# A two-helix minibinder on 3-hydroxyacyl-CoA dehydrogenase

The starting design was a 63-residue minibinder whose two helices lay across a β-sheet and neighboring loops of its target, a 3-hydroxyacyl-CoA dehydrogenase from Microbacteriaceae. All structures and binding effects described here were computed, not measured in a laboratory.

Target sequence: MPTLLNAAQSETAESVIPIRSRASSPERAPRSPFEADDFFDFQPSLREELPDPAPLLENLAKSAFEIIAGARDLDQIARWVTDPVYRDLLRRVILGTRVRRRNNAPVPRPRVSVMSMTMFEPRDGVIEATILLNTHPRVRAVAIRLEGLDKRWRASVLAVL

Starting binder: ARIRREIRRLRRKLRKFVRSMDRLRRRGGSGSPDENRSIARPIRKAARKLIRLEVEFRLEDEA

In silico complex, binder last:
Amino acid sequence: MPTLLNAAQSETAESVIPIRSRASSPERAPRSPFEADDFFDFQPSLREELPDPAPLLENLAKSAFEIIAGARDLDQIARWVTDPVYRDLLRRVILGTRVRRRNNAPVPRPRVSVMSMTMFEPRDGVIEATILLNTHPRVRAVAIRLEGLDKRWRASVLAVL
Amino acid sequence: ARIRREIRRLRRKLRKFVRSMDRLRRRGGSGSPDENRSIARPIRKAARKLIRLEVEFRLEDEA
């Protein structure tokens, strides 16, 4: 009766979907934006399988801006983003390269620092973050959604504004 | 089509908020931490709404 064992495996895979139905705690209230970074120290047991998202969020925000500016190779963050995010970033890189070539403009070397980062965990294994960058001279905002898959974070939304 | 227009509208609004905050910062405004936090709040709210719209759009596009 080997087919009955396969049905049990299918039910196990479907139990992953109910993670979204943890409606009893849809969000956690942080105390303050950046001082609440300790917020992740109180995560549910599923967070034990995922690394601290804060260093990744900072790196992704800065790298994405540098990539769009033409100063960093997109492949450096490819493993940390979903395919749709990668394609969106690539489109922006290609457009920026065309504009710089048409204007004979050099590739910039931007100075980028994080001014603030706030994180929110709407459900287990999902992070929504807002990062403000000082790109000298201008402030830019980056909105990131991380999803935990296979014990790794990946950005499913990465909007450089 | 409606979700895409809403995303574009929200991205434009969010860029305006960030520019306004940047302008105040550059003036070296005597802005208290409370004023800076107050200006940044609309940015945070808009960014979270943008994330939700982007997720919704991709789910509908894949369906």

Helix 1 ran from the target's terminal Leu161 toward its Val139 and Met115. Helix 2 crossed the target's strands at Thr118, Thr130, Ala143 and Val157 and reached its Pro84. Mutations were made in the binder, each mutant being built on and compared with the best so far, the working design.

## Both helices along the sheet

Arg11Lys/Asp22Ala/Arg25Met/Arg44Val seemed inconsequential for predicted binding. Val44 added the target's Phe120 and Thr130 to the old contact with Thr118, and Lys11 shed a close approach to the target's like-charged Arg92. Ala22, however, lost a hydrogen bond to the target's Val139 backbone. Gains and losses may have cancelled, and the starting design was retained.

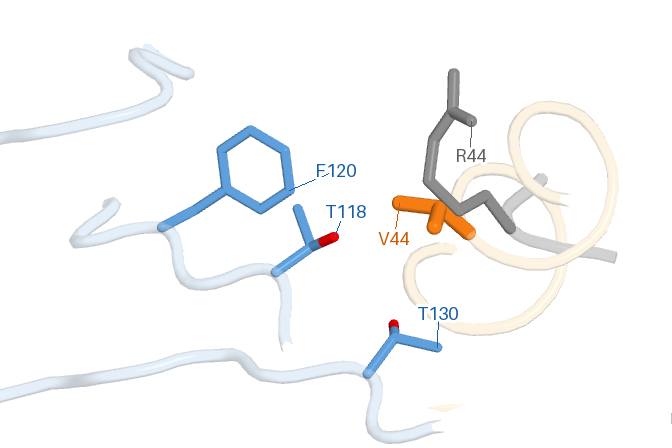
Arg44Val beside Thr118, Phe120 and Thr130, with the old side chain gray, the new one orange and target residues blue. Only one of the repeated predictions is pictured each time, with dashes for its possible hydrogen bonds; some don't hold up in repeat predictions, and the text doesn't count them.

The computed outcome of Leu14Ala/Arg15Gln/Ile43Leu/Arg44Lys was a loss of binding. Leu43 settled against the target's Ala141 and Lys44 hydrogen-bonded to its Thr118, but the shorter side chains at 14 and 15 all but let go of its Leu161. Uncovering that leucine plausibly outweighed the additions.

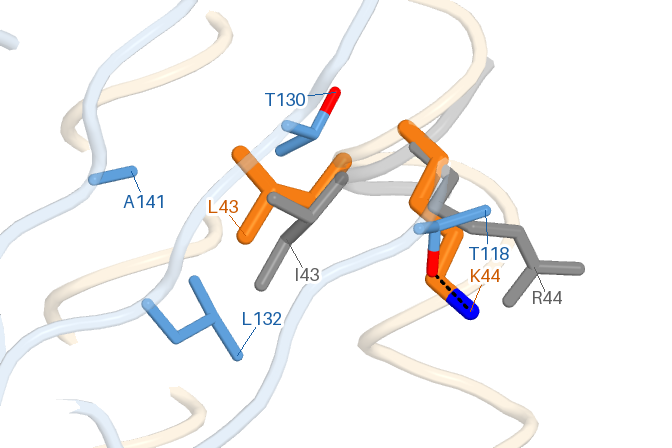
Arg44Lys and Ile43Leu with the target's Thr118, Thr130, Leu132 and Ala141.

After Val18Glu, the binder showed lower predicted affinity. Valine had rested on the target's Val139 and Arg140. Glutamate left Val139, reached Leu161 and hydrogen-bonded to the Ala141 backbone, which probably did not repay the cost of putting a charge among hydrophobic groups.

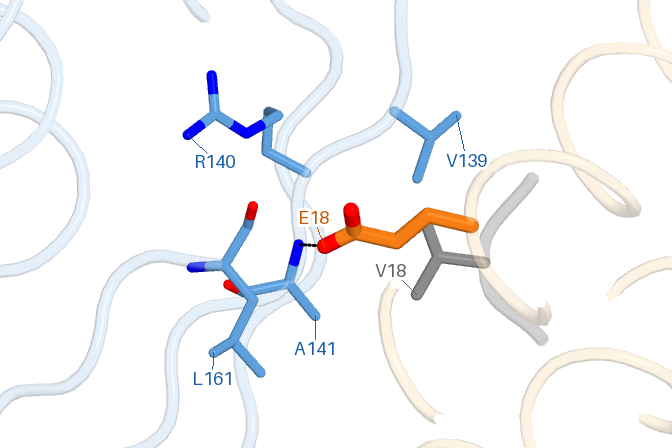
Val18Glu with the target's Val139, Arg140, Ala141 and Leu161.

Carrying Asp22Ser/Arg44Ile/Ile51Arg/Val55Tyr, the binder was expected to bind far less readily. It could not be placed reliably, so its contacts were unknown. Ile51 had nestled among the target's Glu128, Ala143, Arg145 and Val157, making a long cation beside Arg145 one suspect among the four changes.

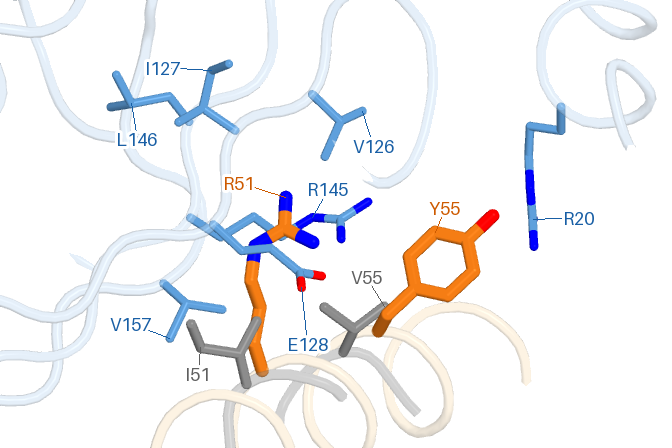
Ile51Arg and Val55Tyr laid onto the earlier pose, near the target's Glu128, Arg145 and Val157.

For Arg11Phe/Asp22Glu/Leu50Ser/Glu54Gln, the prediction was strongly unfavorable, with no trustworthy binding arrangement. The binder's Arg11 and Leu50 had both lain against the target's Leu161, and Glu54 against its Val157. A small, polar serine may have opened that packing, though no mutation could be blamed individually.

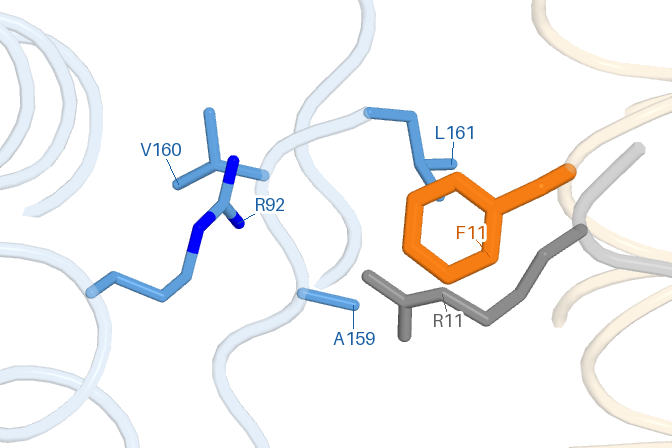
Arg11Phe laid onto the earlier pose, near the target's Arg92, Ala159, Val160 and Leu161.

## The middle of the interface

Ala47Val helped binding in the prediction. Alanine had touched only the target's Thr130, whereas valine also reached its Ala143. Small side chains on a sheet can leave a hollow, and two extra methyl groups apparently filled one. This mutant became the working design.

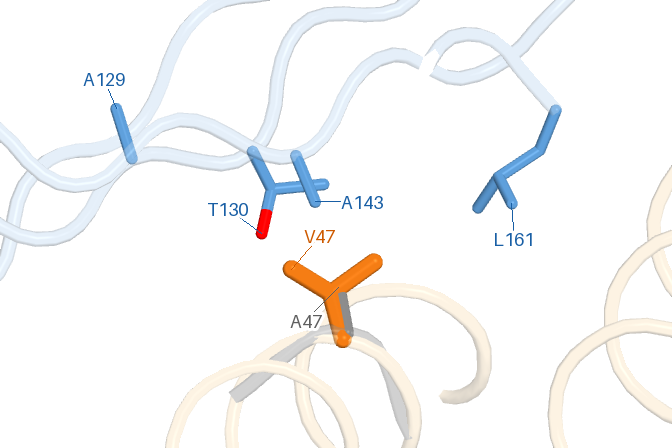
Ala47Val with the target's Ala129, Thr130, Ala143 and Leu161.

Val18Trp appeared highly unfavorable to modelled binding, and no dependable complex emerged. Valine had fitted against the target's Val139 and Arg140, where a rigid double ring was probably too large to let helix 1 lie down.

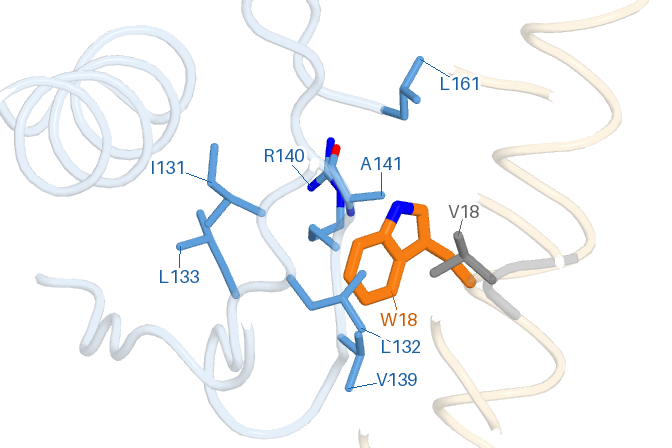
Val18Trp laid onto the earlier pose, among the target's Leu132, Val139, Arg140, Ala141 and Leu161.

The result of Arg44Val alone was no real change in predicted binding. Valine added the target's Phe120 to arginine's contacts with Thr118 and Thr130, and the binder's Arg48 paired with the target's Glu128. Arginine's hydrocarbon stem may already have covered this patch adequately. The mutation was set aside.

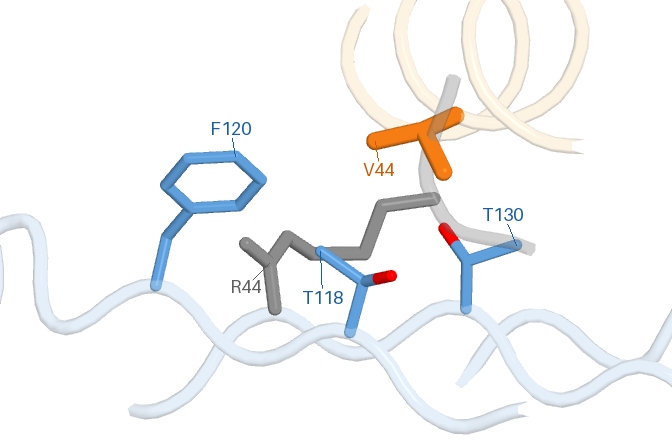
Arg44Val with the target's Thr118, Phe120 and Thr130.

After Ala40Ile, computed affinity stayed level with the working design, which was retained. Both side chains leaned on the target's Leu132, so the added bulk found no new partner.

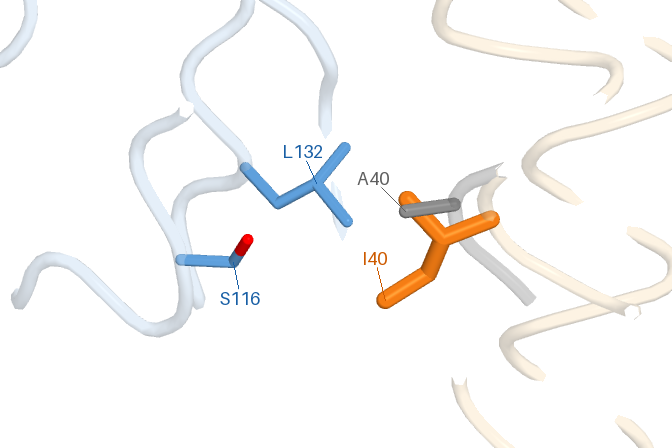
Ala40Ile near the target's Ser116 and Leu132, with the old binder laid onto the new pose.

## The target's Pro137–Val139 stretch and the adjoining sheet

With Asp22Leu/Ile43Val/Ile51Leu/Val55Tyr, the binder was predicted to bind much less readily. Leu22 could not hydrogen-bond to the target's Val139 backbone, and Val43 drew back from its Leu132. Leu51 and Tyr55 kept their old partners, but the binder shifted, pulling its Arg11 and Leu14 off the target's Leu161. Larger side chains may have unseated it.

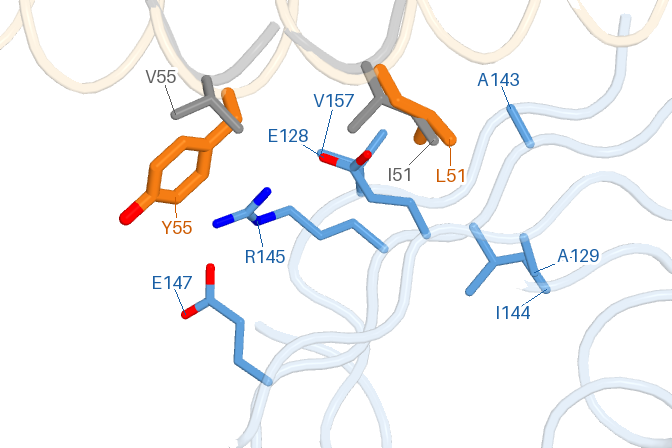
Ile51Leu and Val55Tyr near the target's Glu128, Ala143, Ile144, Arg145 and Val157.

Asp22Gly was computed to be unfavorable. Aspartate had touched the target's Arg138 and Val139 and hydrogen-bonded to the Val139 backbone, while glycine merely grazed Val139. Alanine had been tolerated here in combination without that bond, so lost packing and glycine's poor helix propensity may also have mattered.

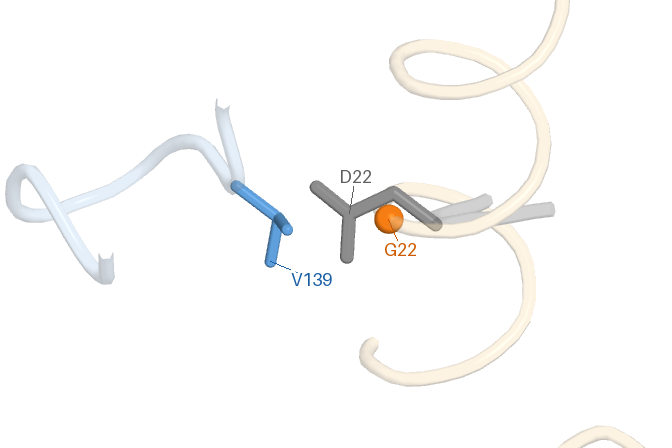
Asp22Gly beside the target's Val139, with the old binder laid onto the new pose.

Arg11Lys/Asp22Glu/Ala40Ile/Arg44Val improved predicted binding. Glu22, one methylene longer than aspartate, kept the backbone hydrogen bond and added a salt bridge to the target's Arg138. Lys11 stayed on the target's Leu161 without approaching its Arg92, while Ile40 and Val44 packed as they had singly. Those two had been neutral alone, suggesting a role for positions 11 and 22 or for the combination. All four entered the working design.

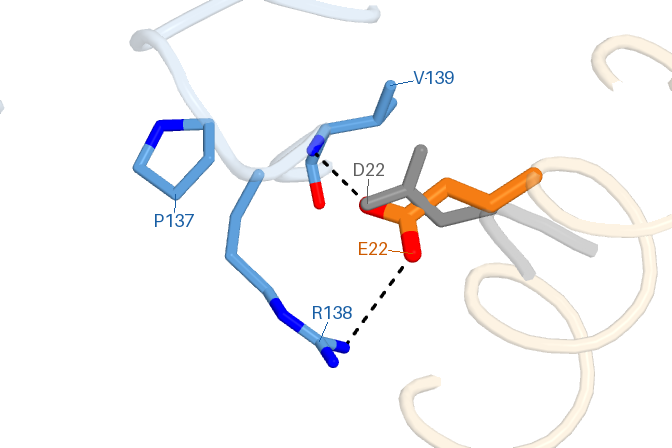
Asp22Glu with the target's Pro137, Arg138 and Val139.

The predicted outcome of Lys16Arg/Val18Leu/Gly31Asp/Ile40Met was essentially unchanged binding. Positions 16 and 31 made no lasting contact before or after, and Met40 took over the contact with the target's Leu132. Leu18 traded the target's Val139 for Arg140 and Ala141, suggesting room for a modestly larger aliphatic group. None was carried forward.

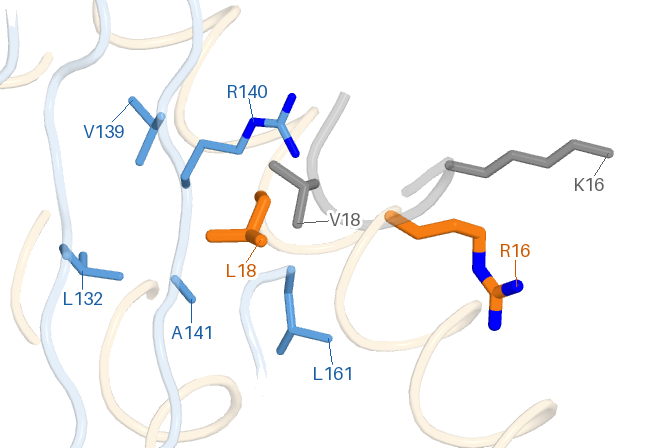
Val18Leu and Lys16Arg, with the target's Leu132, Val139, Arg140, Ala141 and Leu161.

## The charged contacts of helix 2

After Arg58Gln, expected affinity fell sharply, and the binder had no reliable placement. In the working design, Arg58 lay against the target's Pro84, formed a salt bridge with Asp88 and hydrogen-bonded to the Ser156 backbone. Glutamine, shorter and uncharged, presumably could not sustain that network.

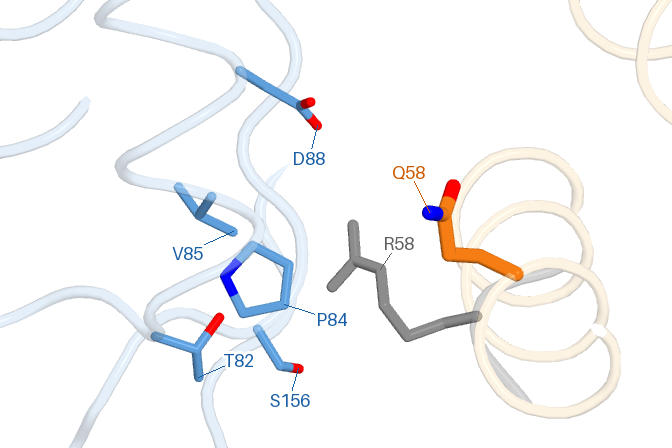
Arg58Gln laid onto the earlier pose, near the target's Pro84, Asp88 and Ser156.

Bearing Val44Asp/Arg48Ala/Leu50Val/Arg58Pro, the binder was modelled as binding far less readily. Asp44 hydrogen-bonded to the target's Thr118 and Thr130 but left Phe120. The other three positions lost all steady contact, including salt bridges to the target's Glu128 and Asp88 and packing on its Leu161. Proline may also have distorted the helix.

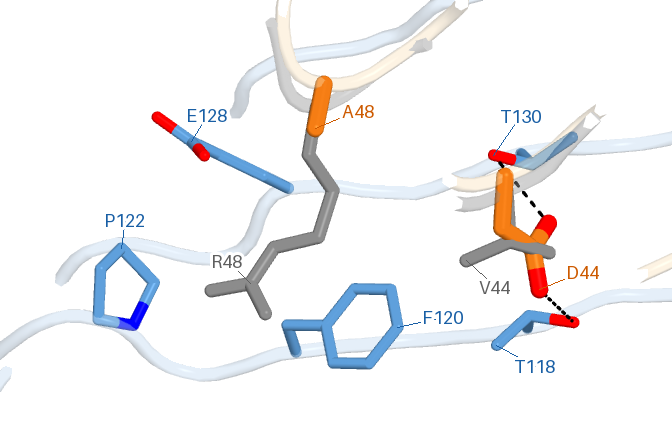
Val44Asp and Arg48Ala with the target's Thr118, Phe120, Pro122, Glu128 and Thr130.

## Helix 1 beside the target's Arg138

Glu22Gln had no appreciable predicted effect and was not adopted. Glutamine gave up the salt bridge to the target's Arg138 but hydrogen-bonded to the backbones of both Pro137 and Val139. A negative charge therefore seemed dispensable when a similar polar group replaced it.

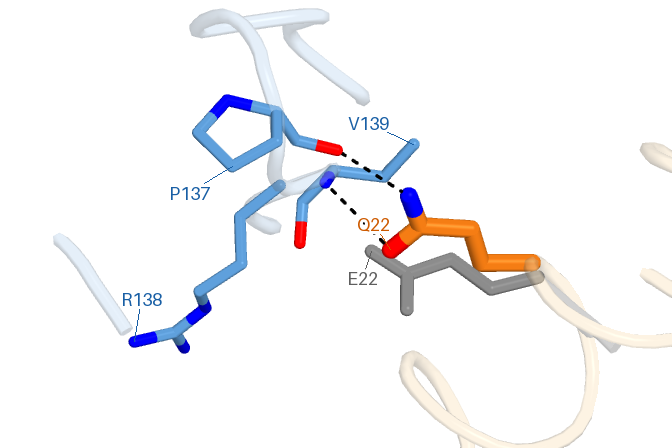
Glu22Gln with the target's Pro137, Arg138 and Val139.

Arg19Trp hurt computed binding. It removed a positive charge near the target's Arg138, which might have been expected to help, and tryptophan found no stable partner. The contacts did not explain the loss.

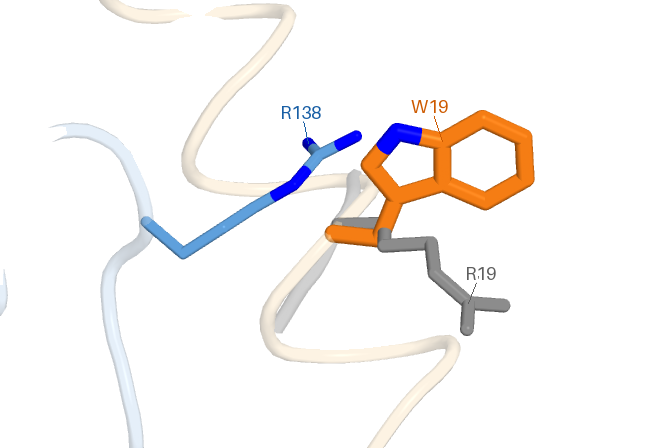
Arg19Trp near the target's Arg138.

Glu22Arg, placed in the working design, seemed unfavorable to predicted binding. The salt bridge and backbone hydrogen bond disappeared, and arginine only brushed the target's Pro137, Arg138 and Val139. Repulsion from Arg138 plausibly turned it away.

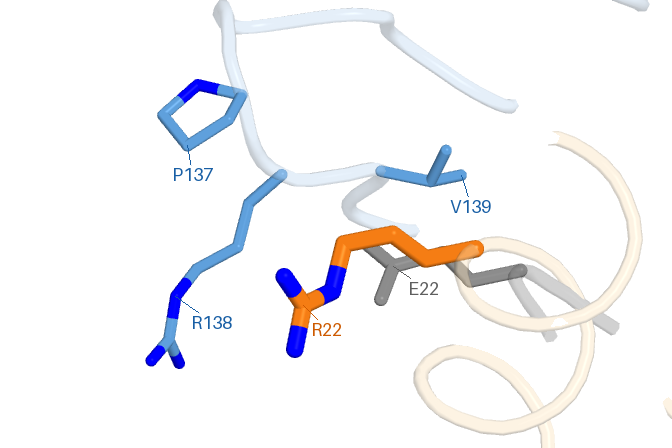
Glu22Arg with the target's Pro137, Arg138 and Val139.

## The whole interface

The best design carried Arg11Lys/Asp22Glu/Ala40Ile/Arg44Val/Ala47Val. It was predicted to bind far better than the starting design, with a confidently modelled interface.

Its sequence: ARIRREIRRLKRKLRKFVRSMERLRRRGGSGSPDENRSIIRPIVKAVRKLIRLEVEFRLEDEA

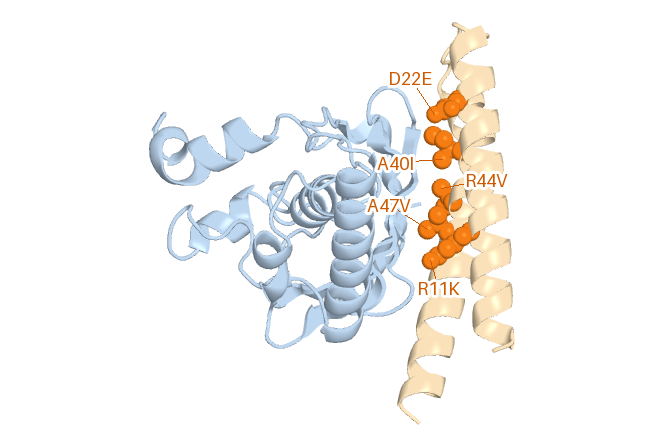
The final complex, with the target pale blue, the binder pale orange and side chains that differ from the start as orange spheres.

The predictions favored a snug aliphatic center. On the binder, that meant valine at 47 over the target's Thr130 and Ala143, and a modest hydrophobic residue at 18 near its Val139. Keeping Leu14 and Leu50 on the target's Leu161, and Ile51 by its Val157, also looked prudent, although these were changed only in combinations. Positions 40 and 44 were more permissive.

Around that center, the predictions favored Arg58 reaching the target's Asp88 and Ser156, and glutamate or glutamine at 22 hydrogen-bonding to its Val139 backbone. The binder's Arg48 supplied a further salt bridge, to the target's Glu128, though its value was never isolated. The predictions argued against glutamate or tryptophan at 18, tryptophan at 19, glycine or arginine at 22, and giving up the arginine at 58.